# Mutations in a minibinder against gas vesicle protein U

The target is gas vesicle protein U from Lysinibacillus.

Target sequence: MIENDVILESVISTIDKVDAFTMEITLNVKGIVITGALISRSTYLKGVASDFEGNGEIGNVFSDMFTKLIELKKEHTENADDKDKTVYGVHLKNAQIFDGESVHELGYWRGKLSSVDGFSFGKMEPR

Starting binder sequence: GIYILELNGVRFKVDVDEIKEDDSLTFNTIIEFDGYELRLRITVDEYHKFSEEKIFYNFLKLLKAVFEYFLDIDSDSDFKIIEAN

The predicted pose of the binder on its target:
Amino acid sequence: MIENDVILESVISTIDKVDAFTMEITLNVKGIVITGALISRSTYLKGVASDFEGNGEIGNVFSDMFTKLIELKKEHTENADDKDKTVYGVHLKNAQIFDGESVHELGYWRGKLSSVDGFSFGKMEPR
Amino acid sequence: GIYILELNGVRFKVDVDEIKEDDSLTFNTIIEFDGYELRLRITVDEYHKFSEEKIFYNFLKLLKAVFEYFLDIDSDSDFKIIEAN
């Protein structure tokens, strides 16, 4: 039984390979509408690390830990079997959740690909 | 510009509007096929760090991922550019 949308999986896989690219997208995750710019996993981790760096000494420690994690995962992926290239996550920047007419800013967001019930290309705009 | 792209013998009309803002290059892309229209907004941050050839190649690669599902195909071929204006 296929749980993942094959279009979305293919686009995510390609974004992970081309790293510098983003694509505006809107997701339905368990009935919640989330909109933003689709980014690579690497860009997500770098963005989160950068946010922590700007939050004092504790933030800098977390930023350094995330940066090292990125490097370790990069080395592991280069030595892994092809089956380890399975896409699990969906990563957004400038993410927004729509709740009726309310909009909640999330910034960087990560979710499970298998939890996406549907999607459309493009960013949803508040009314 | 307008492009005619071919993948696995099938041709698509692609209208790409490039917008540069600060350090970002955005491709506002409209794809027409078989009476359908698909609109994509694709952005390359810090695009000056990449050659124009690499940006264009990766842009086409991303379009191919979108189109393979749209056409229900699995292709090892890249897009062939038929016409560009």

All structures and binding changes here are computational predictions, not experimental observations.

## Step 1: V44L, F59Y, A65W

Against the starting design, the V44L/F59Y/A65W variant loses on predicted affinity. Originally, binder V44 (strand 4) and F59 (helix 1) rest against target F21, while A65, on the same helix, grazes target S10 and T14. All three side chains grow, so crowding is possible, but the variant cannot be placed reliably enough to tell.

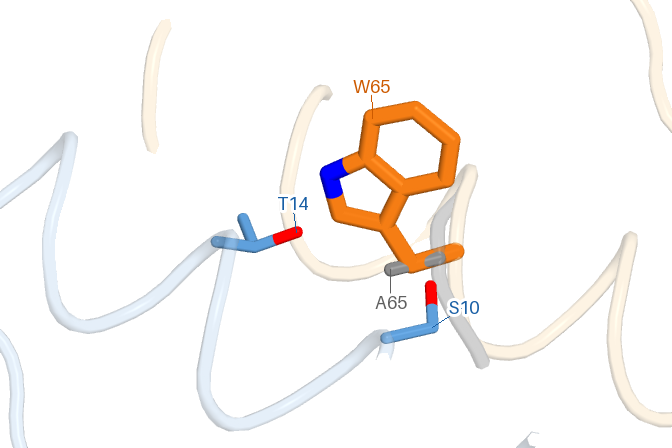
A65W near target S10 and T14, with the variant laid onto the earlier pose (old side chain gray, new orange, target residues blue). These views use one predicted model apiece and draw its polar contacts as dashes; the discussion ignores those that don't recur across predictions.

## Step 2: D45F, V66Q

Carrying D45F and V66Q, the binder is predicted to bind far worse than the starting design. Binder D45, in strand 4, pairs its backbone with target A20 and forms a salt bridge with target K93; helical V66 meets target F121. The new pose is uncertain, but losing the charge and bringing a polar amide to an aromatic surface could both be costly.

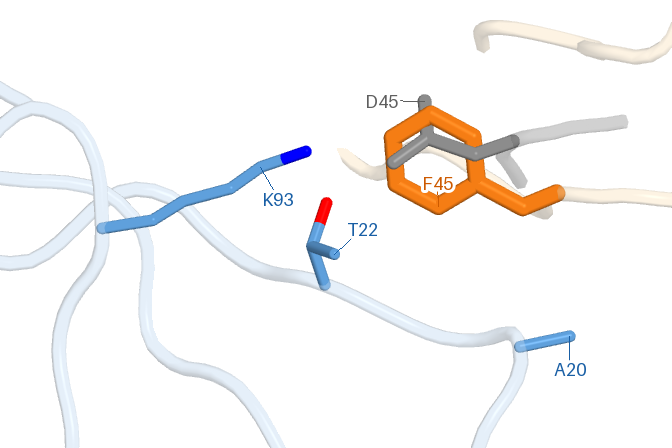
D45F with target A20, T22 and K93.

## Step 3: F50Y, A65R

In the F50Y/A65R variant, the modelled interaction is weakened. Binder loop residue F50, which lies against target A20, gains a hydroxyl, and the small A65 becomes long and charged. Either polar group may be hard to bury, although no dependable pose is available to support this.

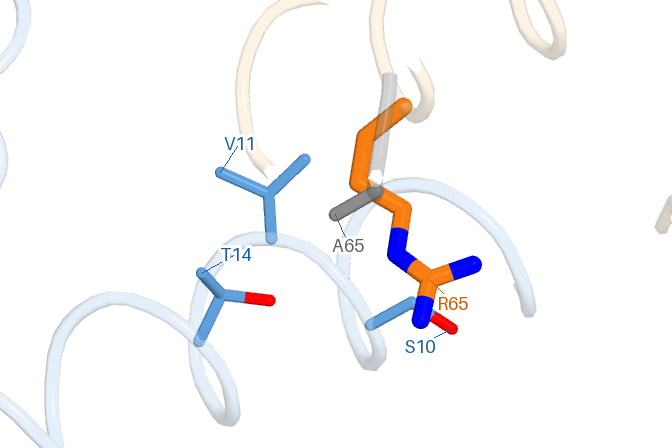
A65R with target S10, V11 and T14.

## Step 4: F59R, V66M

With F59R and V66M, predicted binding worsens sharply. These helix positions originally contact target F21 and F121, respectively. Arginine puts a charge in place of an aromatic ring, and methionine may need more room than valine, but the variant's placement is too uncertain to identify the cause.

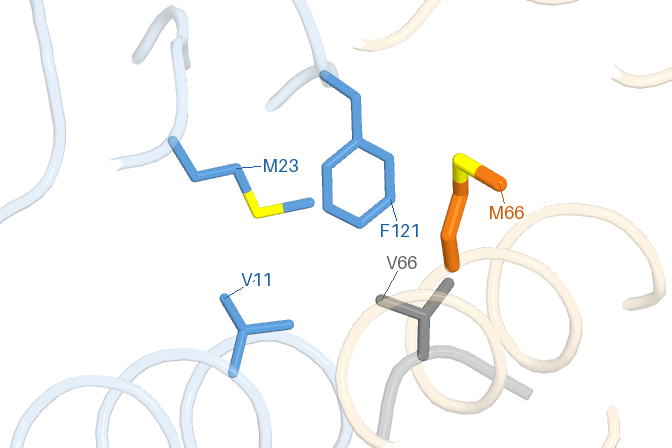
V66M with target V11, M23 and F121.

## Step 5: I55L, N58Y

The I55L/N58Y variant trails the starting design in computed affinity. On the binder helix, L55 engages target F21 more closely than isoleucine does, and Y58 adds target T14 to the existing V18 and F21 contacts. Packing also grows elsewhere, but the salt bridge from binder D45 to target K93 disappears, which may offset these gains.

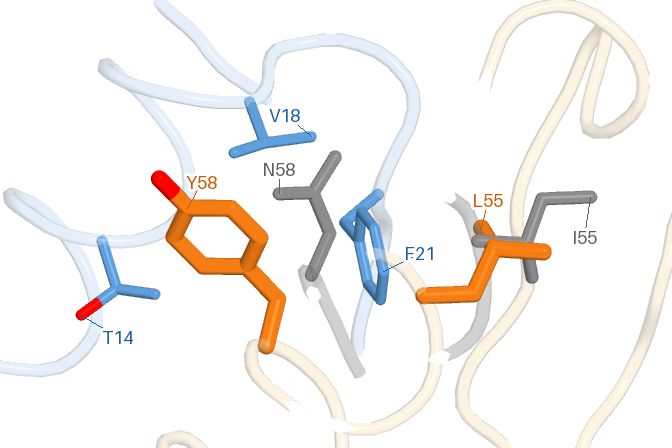
N58Y and I55L with target T14, V18 and F21.

## Step 6: I42V, L62F

Bearing I42V and L62F, the binder is expected to bind worse than the starting design, still the best so far. Binder I42 (strand 4) contacts target F21 and M23, and L62 (helix 1) contacts target T14, I15 and M23. Shrinking one while enlarging the other may spoil their fit, though the new pose remains unresolved.

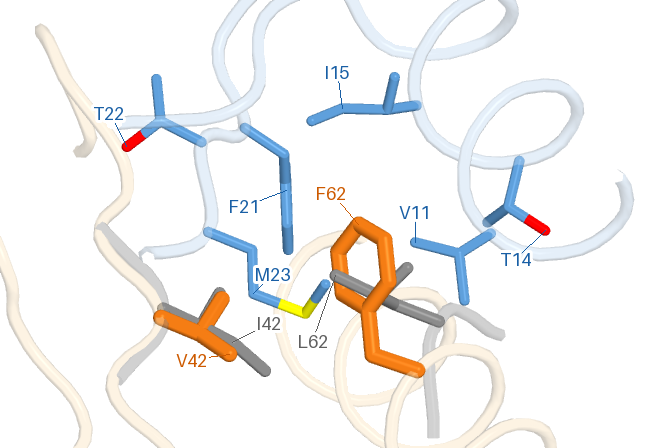
L62F and I42V with target V11, T14, I15, F21, T22 and M23.

## Step 7: Y36Q, A65F

In the Y36Q/A65F variant, the predicted interaction is strengthened, and both mutations are carried forward. Where alanine hardly reaches the target helix, F65 settles against its S10 and V11. Binder L40 gains target M23, binder K61 gains target T14, and binder L62 trades target I15 for F21. Position 36, in strand 4, has no lasting contact before or after, so the new ring is the likelier contributor, although it is not tested alone.

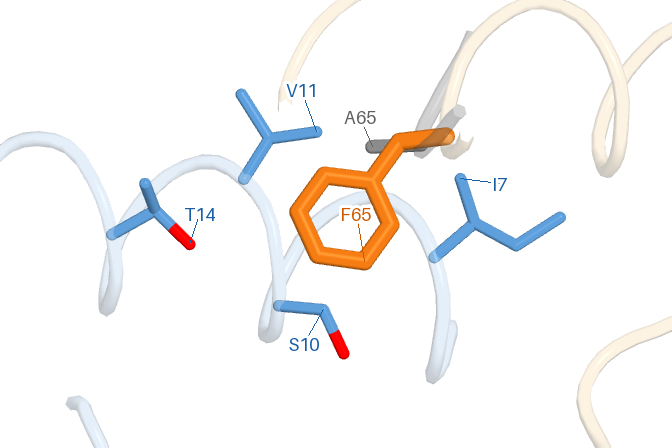
A65F with target I7, S10, V11 and T14, the old binder laid onto the new pose.

## Step 8: T43H, F65T

Following T43H and F65T, computed binding worsens relative to the best design so far. In strand 4, H43 keeps the backbone pairing with target T22 and adds a hydrogen bond to target E24. T65 retains target S10 and V11 and hydrogen-bonds to T14. However, binder Y69 shifts toward target V6 and S10, giving up its packing and hydrogen bond with target F119. The new polar contacts apparently fail to compensate.

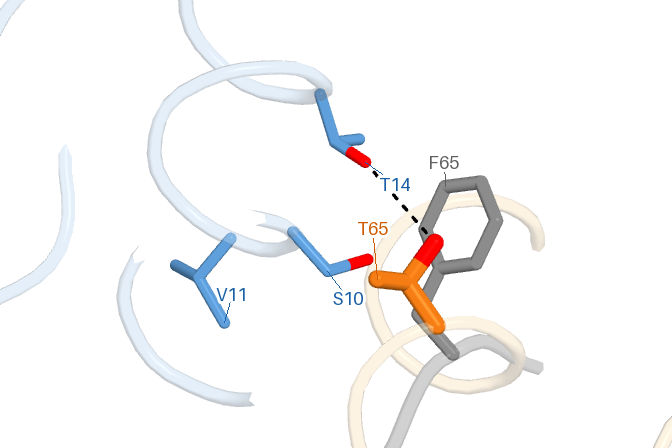
F65T with target S10, V11 and T14, the old binder laid onto the new pose.

## Step 9: H48Y, F50L

Against the best design so far, the H48Y/F50L variant wins on predicted affinity, and both loop mutations are kept. Binder position 48 makes no persistent contact in either form. Whereas F50 leans on target A20, L50 only brushes target V18, A20 and F21. These contacts do not explain the gain.

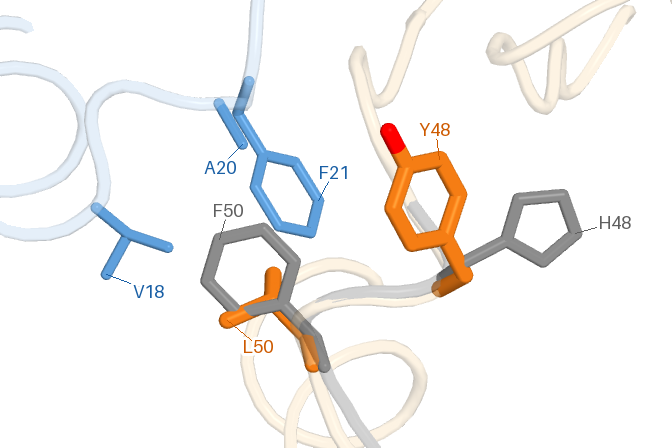
F50L and H48Y with target V18, A20 and F21.

## Step 10: I42V, N58D

Carrying I42V and N58D, the binder is predicted to bind worse than the step 9 design. The shorter V42 keeps target F21 but no longer reaches M23. D58 still meets target V18 and F21, now placing a charge beside nonpolar groups. Either change could account for the loss.

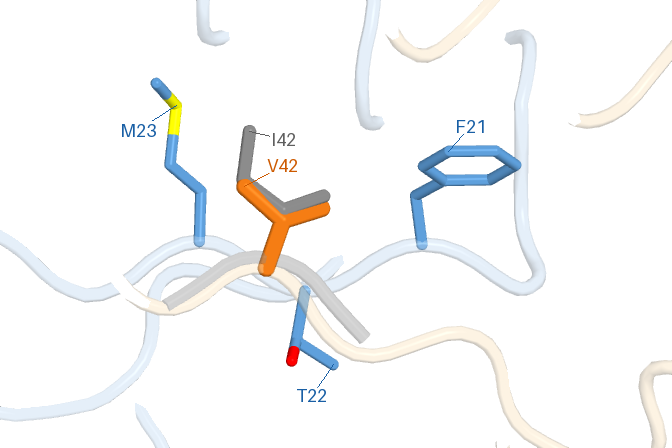
I42V with target F21, T22 and M23.

## Step 11: F65I, Y69M

In the F65I/Y69M variant, the modelled interaction is greatly weakened. I65 preserves contact with target S10 and V11. Further along the binder helix, M69 keeps target I7 and F121 but loses F119, and it has no hydroxyl to bond with that residue's backbone. Removing this anchor probably matters, as may the smaller side chain at 65.

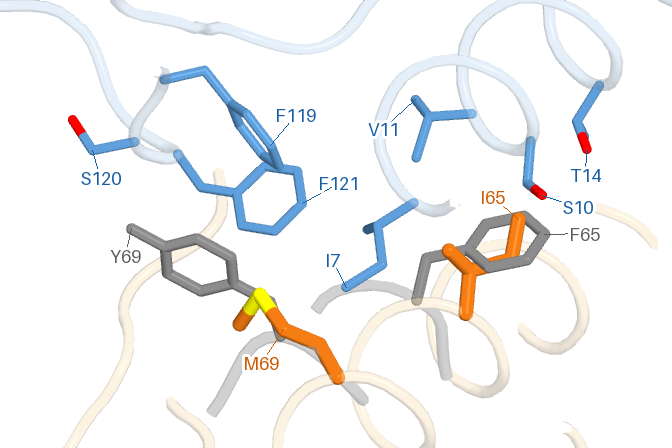
F65I and Y69M with target I7, S10, V11, T14, F119, S120 and F121.

## Step 12: D45S, F65P, E68L

With D45S, F65P and E68L, predicted binding declines. Local contacts change little: S45 still pairs with the backbone of target A20, P65 meets target S10 and V11, and helical L68, like glutamate, skims target I7. Proline can distort a helix, which may explain why binder Y69 lets go of target F119.

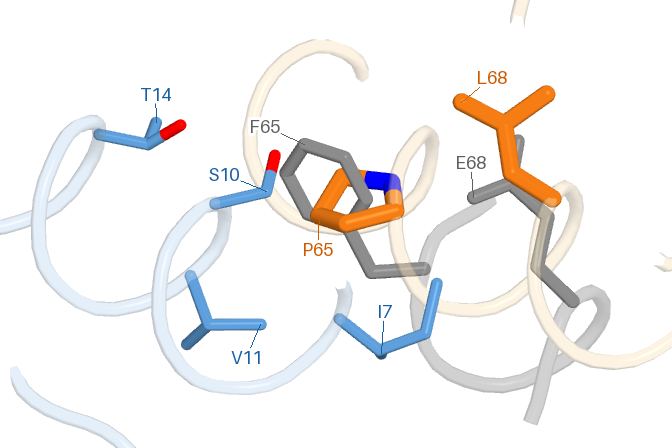
F65P and E68L with target I7, S10, V11 and T14.

## Step 13: F59L, F65P

The F59L/F65P variant falls far behind the best design so far in computed affinity. Binder position 59 stays at the fringe of target F21, and P65 retains target S10 and V11. Yet binder K61 loses target T14, and Y69 loses its hydrogen bond to target F119. Losses on both sides of the proline suggest a disturbed helix.

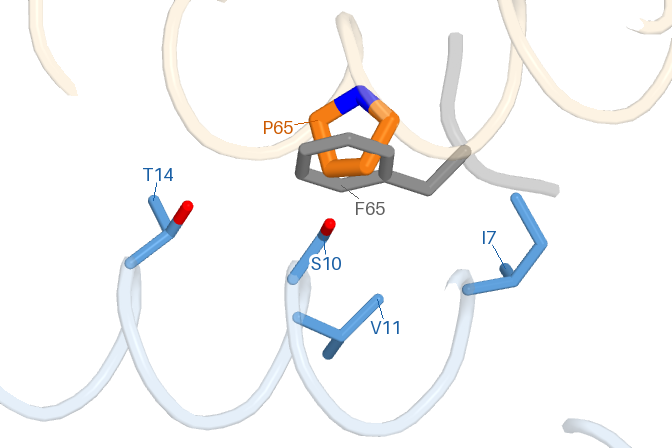
F65P with target I7, S10, V11 and T14.

## Step 14: T26I, R39K, E68M

Bearing T26I, R39K and E68M, the binder is expected to bind better than the step 9 design, and all three are retained. Position 26 (strand 3) still lacks a stable contact, and position 39 (strand 4) still just grazes target G122. M68, however, lies against target I7, which glutamate scarcely reaches. This hydrophobic pairing is a plausible source of the gain, but it is not isolated.

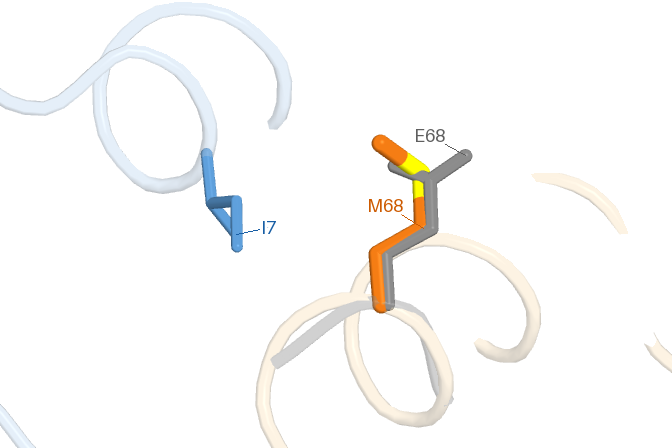
E68M with target I7.

## Step 15: Y3H, K61E, V66A

In the Y3H/K61E/V66A variant, the predicted interaction is weaker than in the best design so far. Position 3, in strand 1, has no consistent contact either way. E61 largely withdraws from target T14. A66 still meets target F121, but binder L40 and L62 both lose target M23, suggesting looser hydrophobic packing despite a salt bridge gained between binder R41 and target E24.

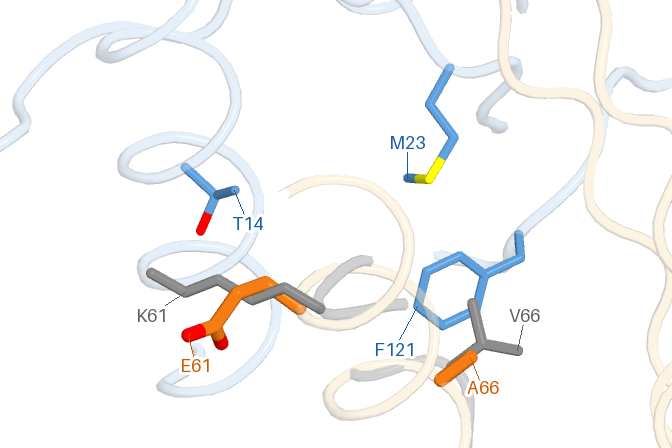
V66A and K61E with target T14, M23 and F121.

## Step 16: K61E, S75N

With K61E and S75N, computed binding worsens. Binder loop position 75 makes no steady contact before or after, while E61 again keeps only a glancing touch on target T14. Lysine's longer aliphatic stem may cover that threonine better, consistent with both K61E variants.

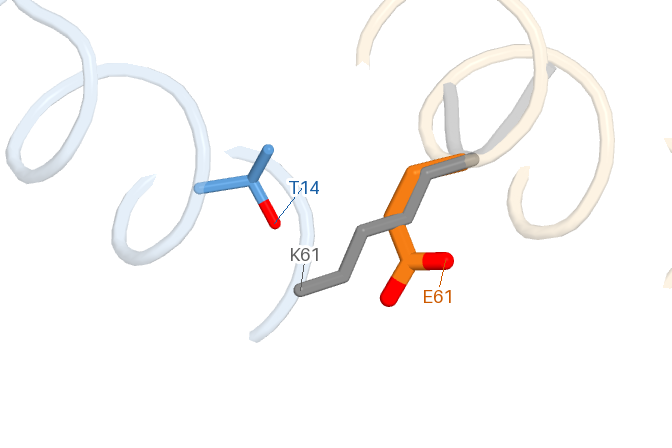
K61E with target T14.

## The final design and what the target wants

The best design overall comes from step 14 and carries T26I, Y36Q, R39K, H48Y, F50L, A65F and E68M. Its interface is modelled with confidence, and it is predicted to bind far better than the start.

Final binder sequence: GIYILELNGVRFKVDVDEIKEDDSLIFNTIIEFDGQELKLRITVDEYYKLSEEKIFYNFLKLLKFVFMYFLDIDSDSDFKIIEAN

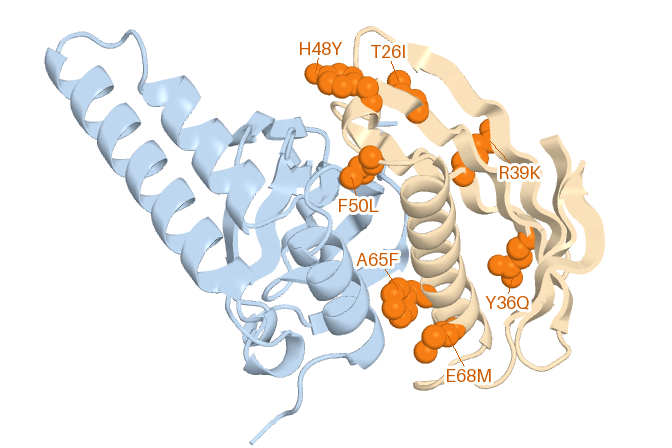
The final complex, with the target pale blue, the binder pale orange and side chains that differ from the start as orange spheres.

The predictions favor a binder strand whose R41, T43 and D45 pair through the backbone with target E24, T22 and A20, with acidic D45 also reaching target K93. The intervening and adjacent hydrophobic residues, L38, L40, I42 and V44, cover target F121, M23 and F21.

On the binder helix, they favor phenylalanine at 65 against target S10 and V11, methionine at 68 against target I7, and tyrosine at 69, which both packs and bonds to the backbone of target F119. Neutral N58, long-chained K61 and aliphatic L62 and V66 complete this face.

They disfavor proline at 65, acidic residues at 58 or 61, a shorter side chain at 42, and changes that pull Y69 from target F119. Bulk alone is not enough, since the variants with tryptophan or arginine at 65 also fare worse. Because every step combines mutations, each preference remains an inference.